Shaping a nanobody against TATA-box-binding protein 2

The target is TATA-box-binding protein 2, with this sequence: MAEAAALEGSEPVDLTKHPSGIIPTLQNIVSTVNLDCKLDLKAIALQARNAEYNPKRFAAVIMRIREPKTTALIFASGKMVCTGAKSEQQSKLAARKYARIIQKLGFPAKFKDFKIQNIVASCDVKFPIRLEGLAYSHGAFSSYEPELFPGLIYRMRQPKIVLLIFVSGKIVLTGAKVREETYSAFENIYPVLTEFRKVQQ

The binder is a nanobody, which starts from this sequence: EVQLVESGGGLVQPGGSLRLSCAASGFTSDDDAMSWVRQAPGKGLEWVATIYPLLNEIDYVDSVKGRFTISRDNAKKSLYLQMNSLRAEDTAVYYCAKRSILSGGRYSRGQGTLVTVSS

This is the structural model for those sequences.
Amino acid sequence: MAEAAALEGSEPVDLTKHPSGIIPTLQNIVSTVNLDCKLDLKAIALQARNAEYNPKRFAAVIMRIREPKTTALIFASGKMVCTGAKSEQQSKLAARKYARIIQKLGFPAKFKDFKIQNIVASCDVKFPIRLEGLAYSHGAFSSYEPELFPGLIYRMRQPKIVLLIFVSGKIVLTGAKVREETYSAFENIYPVLTEFRKVQQ
Amino acid sequence: EVQLVESGGGLVQPGGSLRLSCAASGFTSDDDAMSWVRQAPGKGLEWVATIYPLLNEIDYVDSVKGRFTISRDNAKKSLYLQMNSLRAEDTAVYYCAKRSILSGGRYSRGQGTLVTVSS
């Protein structure tokens, strides 16, 4: 009896693009856009639903929408940061929705210079990792202070990506402006993770 | 930048309970790892617990497993530590800490709240 090991409905990973067989999942996209008009943040906070504004603590209106589920930081200068989208396309869609909300409140908002500023991704290599050994071997790239944080911070130089590496085998990658940097960084670290796999016994 | 303010510390008897709170000002992200770290009198810092919603990771130092529960309320921008079955060795200043991956892993910490477990 053949197991359903091929898993009906599964599609194989393209090993020419992802030699490890693992594709990091995009978890958060940070983007910026210039609405190109000055904004009255107090007026926005009074009129908009799901908006917060406390200038004593933060110089921006914090606004949320449900679809795509995101958060916007809206500054008096007209600059806006959009966070929380799971893809570059969803980030742009959400940013356009926020711009439309601002337009409906009576401001002449434009949509200038939209840019993806950061891509956060995660994946799971499915094996535990010897973080102390990795940090010792790769000390020039590693910060590992388990008394403050249980993960190892790996600062890769090419591509310039920061990785958070956990004993569990869960990995976070941040700092990419295009997803290919995230994929490349993971493929670069994967042999290192394998080398420091924690074996039972 | 985000400011972190802890509260809920106090004097409690062994076996008692306390709930610590940490309020974050400004913007906070679900992508950030949030932690409790403590410092007992005359000792160094000891990591206590982390919650990392991005990874569905919740982890505790062994000495508090089963007694402490870390949780997070994103609507209130708050981090909590429910401490049950307290022991004298839990006496410490408890700090709320954040590891911000949007800032390249930058670490930030509040001023702390004192927990004293004594008869």
């Amino acid at each position: 009896m053949a197991e359903a090991a091929a898993l009906e409905g599964s599609e194989p990973v393209d090993l020419t693009k992802h030699p490890s067989g693992i594709i990091p999942t995009l978890q958060n996209i940070v983007s910026t856009v210039n609405l190109d008009c000055k904004l009255d943040l107090k007026a926005i906070a009074l009129q908009a639903r799901n908006a917060e504004y406390n200038p004593k603590r933060f110089a921006a209106v914090i606004m949320r929408i449900r679809e795509p589920k995101t958060t916007a930081l809206i500054f008096a200068s007209g600059k806006m940061v959009c966070t929380g989208a799971k893809s570059e396309q969803q980030s742009k869609l959400a940013a356009r929705k926020y711009a439309r909300i601002i337009q409906k409140l009576g401001f002449p908002a434009k949509f200038k210079d939209f840019k993806i500023q950061n891509i956060v991704a995660s994946c799971d290599v499915k094996f535990p990792i010897r973080l102390e050994g990795l940090a010792y071997s790769h000390g020039a790239f590693s910060s590992y202070e388990p008394e403050l944080f249980p993960g190892l911070i790996y600062r890769m130089r090419q591509p310039k990506i920061v990785l958070l590496i956990f004993v569990s085998g869960k990995i976070v990658l941040t700092g990419a402006k295009v997803r290919e940097e995230t994929y490349s960084a993971f493929e670069n670290i994967y042999p290192v993770l394998t080398e420091f796999r924690k074996v039972q016994q | 930048e985000v400011q972190l303010v802890e509260s809920g510390g106090g004097l409690v008897q062994p076996g008692g309970s306390l709930r610590l709170s940490c309020a974050a000002s400004g913007f906070t992200s679900d992508d950030d790892a949030m932690s409790w770290v403590r410092q007992a009198p005359g000792k160094g810092l000891e990591w206590v617990a982390t919650i990392y919603p991005l990874l569905n990771e919740i982890d505790y130092v062994d000495s508090v497993k089963g007694r402490f529960t870390i949780s997070r309320d994103n609507a209130k921008k708050s981090l909590y530590l429910q401490m049950n079955s307290l022991r004298a060795e839990d006496t410490a200043v408890y700090y709320c800490a954040k590891r911000s991956i949007l800032s390249g892993g930058r670490y930030s910490r509040g001023q702390g709240t004192l927990v004293t477990v004594s008869s």

The site lies on the target's β-strands and nearby loops. It offers hydrophobic side chains such as Phe58, Phe149, Leu164 and Phe166, along with polar and basic ones such as Asn28 and Lys170. Residues are numbered sequentially along each chain, not by an antibody scheme.

All structures here are computed rather than measured, as is every gain or loss. Each step makes substitutions in the template, the best nanobody so far. The starting design has no reliable pose on the target.

What does Gly105→Val do in the binder's CDR3 loop? It is predicted to improve binding. The nanobody now takes a defined pose, with Val105 against the target's Ile153, Val162 and Leu164. A small branched hydrocarbon plausibly suits this aliphatic patch, where glycine has no side chain to offer. Val105 joins the template.

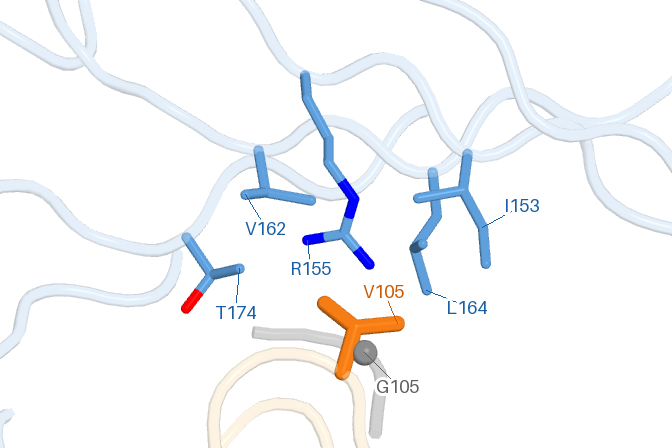
Gly105→Val, with the old residue in gray, the new in orange, and target residues including Ile153, Val162 and Leu164 in blue. The close-ups each come from a single predicted structure, whose polar contacts are dashed; only those that persist from model to model count as bonds in the text.

How does Leu54→Pro fare in CDR2? It comes out behind in the prediction. Leu54 rests against the target's Gln27 and Val172, whereas the proline variant cannot be placed reliably. Proline has less reach and restricts the backbone, and either could matter. Leucine stays.

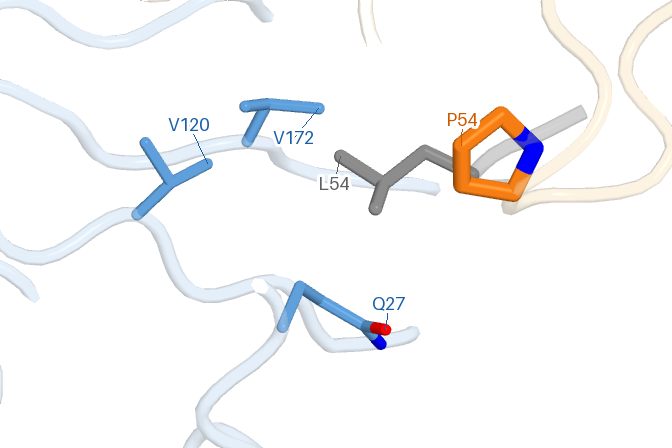
Leu54→Pro beside target residues Gln27, Val120 and Val172.

What about Ser29→Leu in CDR1? This substitution is expected to reduce affinity. Ser29 only grazes the target's Asn28, and with leucine the pose becomes uncertain. So faint a contact does not explain the loss, but serine is kept.

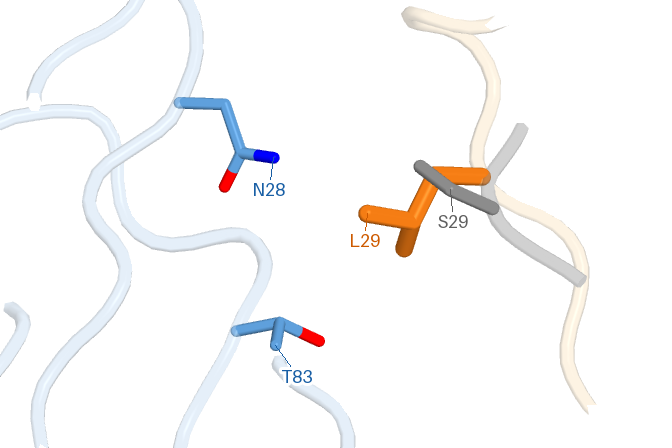
Ser29→Leu, overlaid on the template's pose, with target residues Asn28 and Thr83.

Does Gly26→Asp, also in CDR1, help or hurt? The variant is less likely to bind, by the model. Gly26 lies just within reach of the target's Arg57, so an acid might seem a natural partner, yet no dependable pose emerges. The loop may need glycine's backbone freedom, and the template retains it.

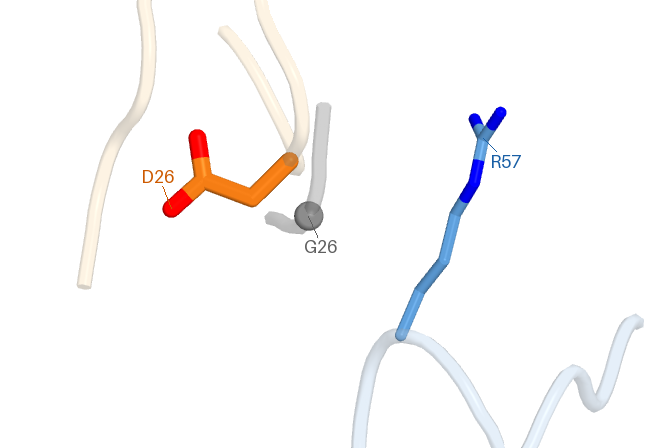
Gly26→Asp near the target's Arg57.

What follows from Arg99→Ile in CDR3? It is predicted to be deleterious and is dropped. Arg99 lies against the target's Phe149 and Ile153, while the isoleucine variant has no settled position. Although those neighbours are hydrophobic, a short branched residue may be unable to replace arginine's long chain and flat tip.

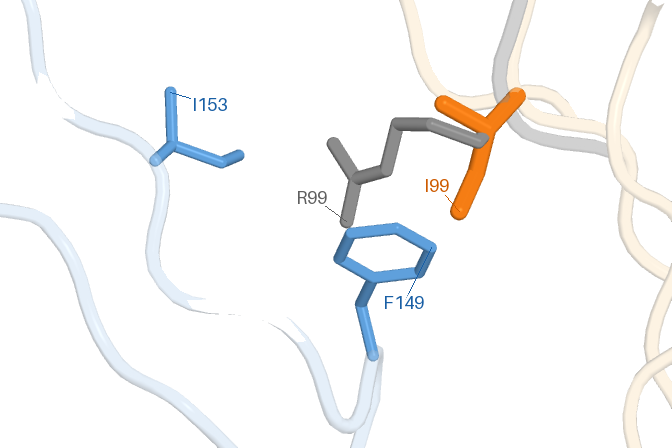
Arg99→Ile with target residues Phe149 and Ile153.

How do Leu54→Gly in CDR2 and Gly104→Asp in CDR3 work together? The pair comes out far behind in the prediction. In the template, Leu54 meets the target's Gln27 and Val172, and Gly104 brushes its Arg155. The variant lacks a reliable pose. Losing leucine's packing would fit the earlier proline result, but this step cannot separate the substitutions. Neither is kept.

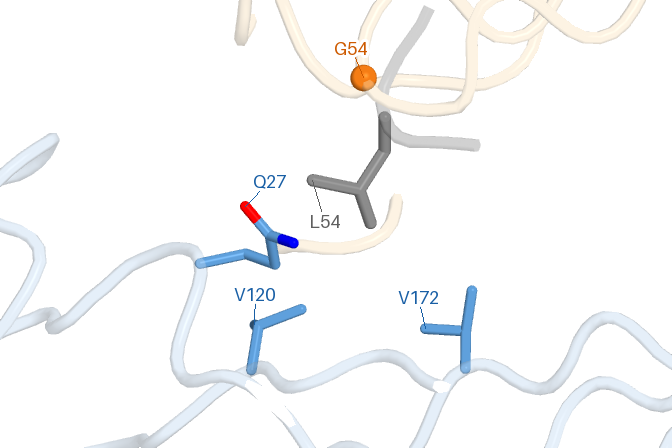
Leu54→Gly, overlaid on the template's pose, with target residues Gln27, Val120 and Val172.

What is the effect of Asp31→Ala in CDR1? It is predicted to impair binding. Asp31 sits against the target's Asn28 and hydrogen-bonds to it. Alanine's methyl group cannot make that bond, which may be why the pose becomes doubtful. Aspartate remains.

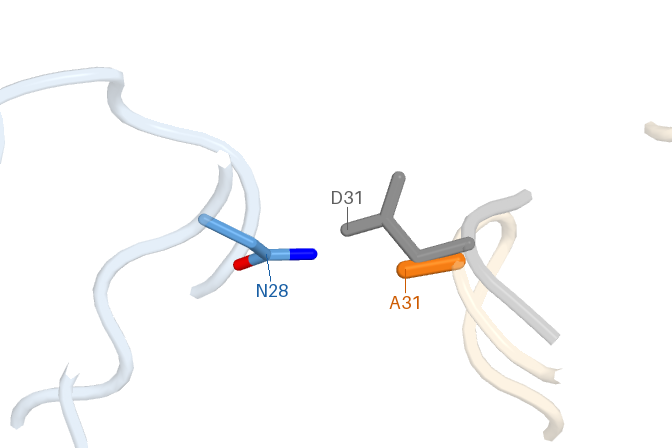
Asp31→Ala next to the target's Asn28.

How does Arg99→Lys, which preserves the positive charge, compare? It is expected to reduce affinity. Arginine's contacts with the target's Phe149 and Ile153 give way to an uncertain pose. Taken with the isoleucine result, this suggests that neither charge nor hydrophobicity is sufficient, and that arginine's shape matters. Arg99 stays.

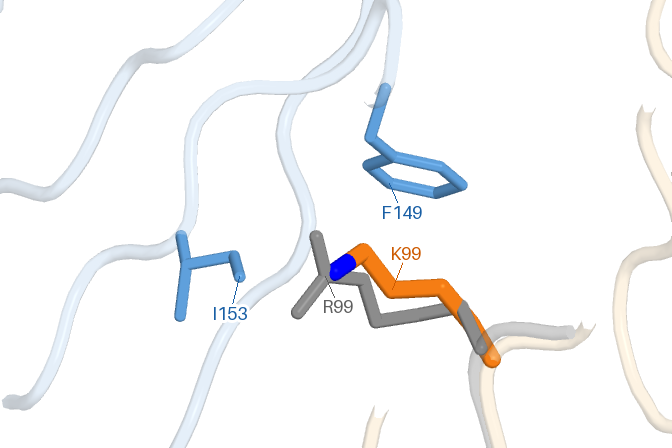
Arg99→Lys with target residues Phe149 and Ile153.

What happens with Phe27→Glu in CDR1? By the model, this nanobody is less likely to bind. Phe27 nestles against the target's Phe58 and Leu73, but the glutamate variant finds no clear placement. A carboxylate is probably costly to bury on that oily surface, and the ring is retained.

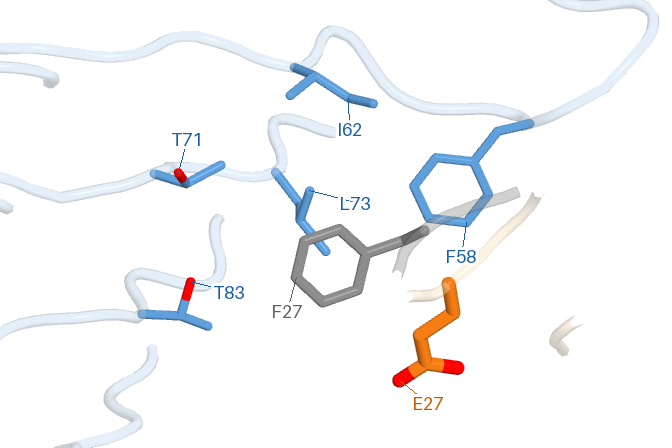
Phe27→Glu among target residues including Phe58, Ile62 and Leu73.

Where does Tyr52→Arg in CDR2 lead? It is expected to enhance affinity greatly. Tyr52 contacts the target's Leu164, Phe166 and Val172, while arginine keeps only Phe166. Elsewhere, binder Glu57 gains contact with target Lys170, and binder Ala33 and Trp47 lose their packing against target Phe149 and Leu148, respectively. The interface may settle into a more favorable arrangement, but the contacts alone do not explain so large a gain. Arg52 enters the template.

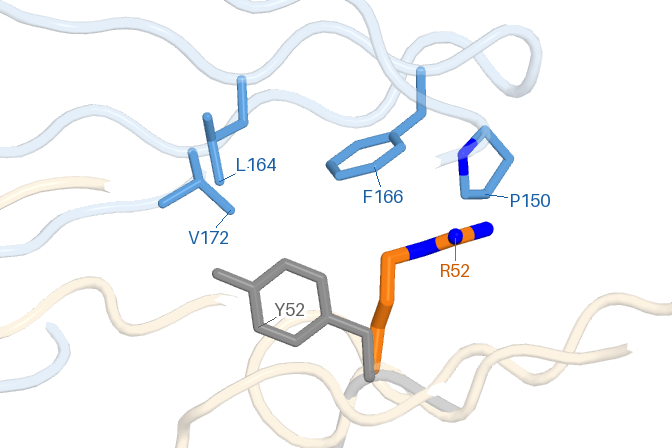
Tyr52→Arg with target residues Pro150, Leu164, Phe166 and Val172.

What does Leu55→Gly do in the same loop? It is predicted to be strongly deleterious. Leu55 lies against the target's Phe166, Lys170 and Val172, and its backbone hydrogen-bonds to Lys170. With glycine, no reliable pose remains. Glycine could in principle make the same backbone bond, so lost side-chain packing or added flexibility is the likelier cause. Leu55 is kept.

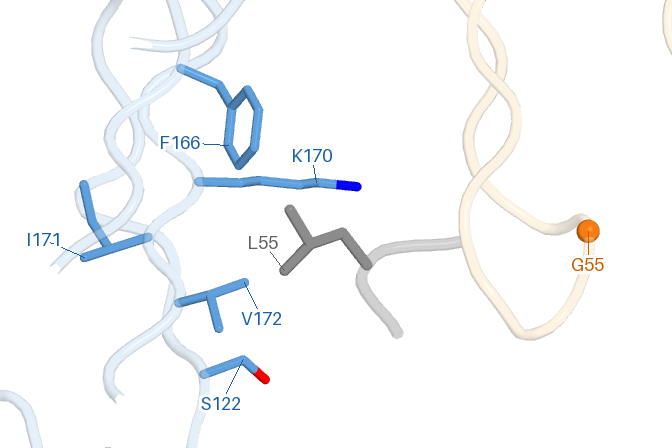
Leu55→Gly, overlaid on the template's pose, with target residues including Phe166, Lys170 and Val172.

And Glu57→Gln, further along CDR2? The prediction puts it far behind. Glutamine preserves the hydrogen bond to the target's Ser168 and the contact with its Lys170, but loses the salt bridge to that lysine. Binder Ile101 also parts from target Val120. Since glutamate and glutamine have nearly the same shape, the missing charge is the most plausible explanation. Glu57 stays.

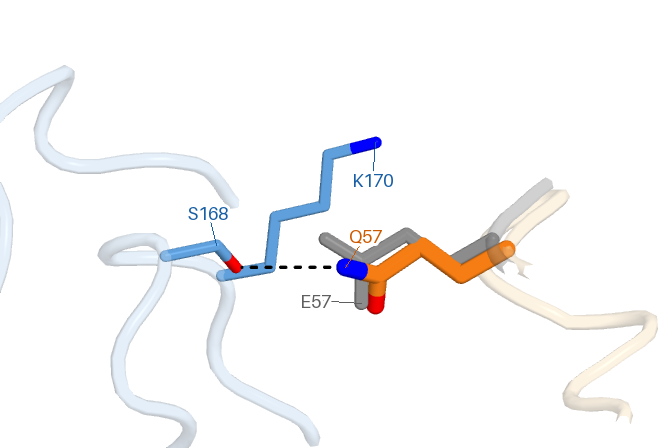
Glu57→Gln beside target residues Ser168 and Lys170.

What comes of combining Ala33→Phe in CDR1 with Ser103→Leu in CDR3? Together they are predicted to be highly beneficial. Ala33 hardly reaches the target's Phe149, whereas phenylalanine contacts it along with Leu164, Phe166 and Val172, the target residues that binder Tyr52 once covered. Ser103 has no stable partner, whereas leucine meets the target's Val30.

Nearby, binder Arg99 and Ile101 gain contact with target Leu164, and binder Leu102 with target Thr83. Binder Ile101 and Val105 give up target Val120 and Ile153, respectively. Burying more hydrophobic surface probably drives the gain, though neither substitution can be credited alone. Both join the template.

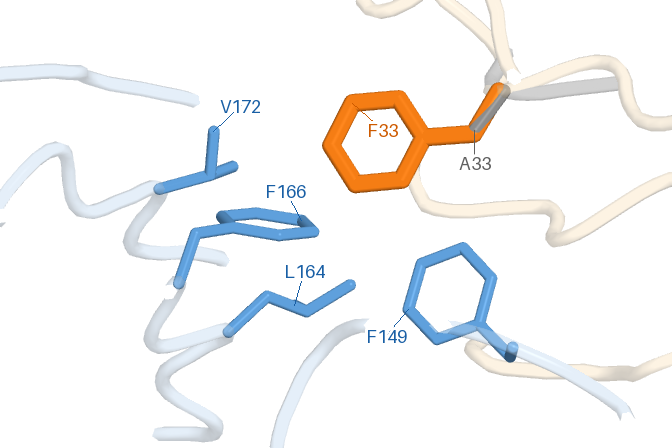
Ala33→Phe with target residues Phe149, Leu164, Phe166 and Val172.

What if Val105→Gly now restores the original CDR3 residue? The reversal is predicted to impair binding severely. Val105 touches the target's Val162 in this template, and glycine makes no lasting contact. Binder Arg99 and Ile101 lose target Leu164, and binder Leu102 loses target Asn28, although binder Trp47 and Ile101 regain target Leu148 and Val120. Valine seems to help position the surrounding loop as well as making its own contact, and it is retained.

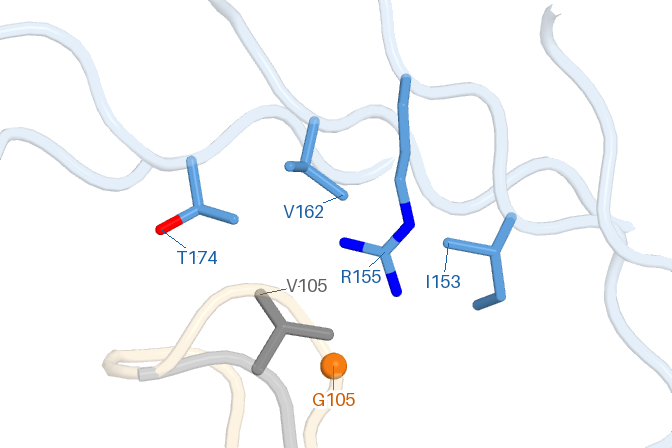
Val105→Gly with target residues Ile153, Arg155, Val162 and Thr174.

How do Phe27→Leu in CDR1 and Leu55→Ile in CDR2 fare as a pair? They are expected to reduce affinity sharply. Leu27 still meets the target's Phe58 and Leu73 but misses Ile62. Ile55 keeps the target's Phe166 and Lys170, including the backbone hydrogen bond, but misses Val172. The salt bridge from binder Lys77 to target Glu52 also disappears, as does the contact of binder Arg99 with target Leu164. Shape appears to matter even among hydrophobic residues, though the loss cannot be assigned to either substitution. Both are discarded.

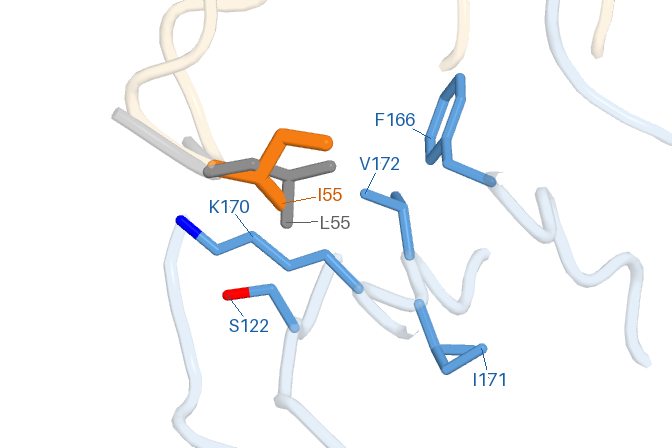
Leu55→Ile with target residues including Phe166, Lys170 and Val172.

The best design overall carries Ala33→Phe, Tyr52→Arg, Ser103→Leu and Gly105→Val. It comes out far ahead of the start in the prediction, with a confidently modelled interface.

Its sequence is: EVQLVESGGGLVQPGGSLRLSCAASGFTSDDDFMSWVRQAPGKGLEWVATIRPLLNEIDYVDSVKGRFTISRDNAKKSLYLQMNSLRAEDTAVYYCAKRSILLGVRYSRGQGTLVTVSS

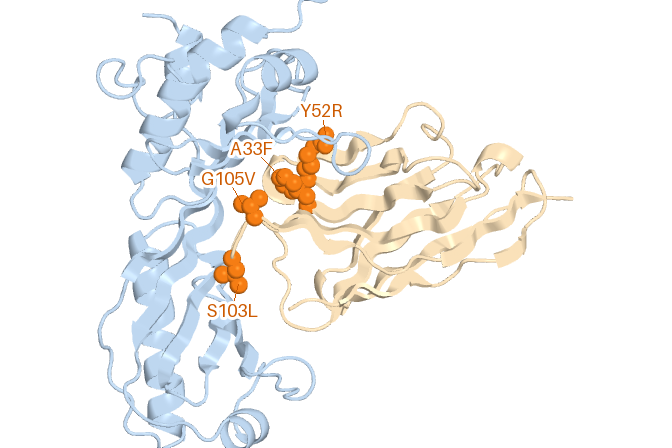
The whole final complex, with the target pale blue, the binder pale orange and the side chains that differ from the start as orange spheres.

Against this target, the predictions favor well-fitted hydrophobic side chains across the strands. On the binder, that means Phe27 against target Phe58, Ile62 and Leu73, leucines at 54 and 55, Val105 against target Val162, and Phe33 together with Leu103. Binder Ile101 and Leu102 add packing and backbone hydrogen bonds, while framework Val37, Leu45 and Trp47 join CDR3's Tyr107 around the target's Leu148 loop, although these positions are untested.

The predictions also favor particular charged residues on the binder: Glu57 pairing with target Lys170, Asp31 hydrogen-bonding to target Asn28, and arginines at 52 and 99 lying against target Phe166 and Phe149. They argue against glycine at binder positions 55 and 105, proline at 54, aspartate at 26, glutamate at 27 and leucine at 29. Even conservative substitutions deserve caution, since glutamine at 57 and lysine at 99 are both predicted to weaken binding.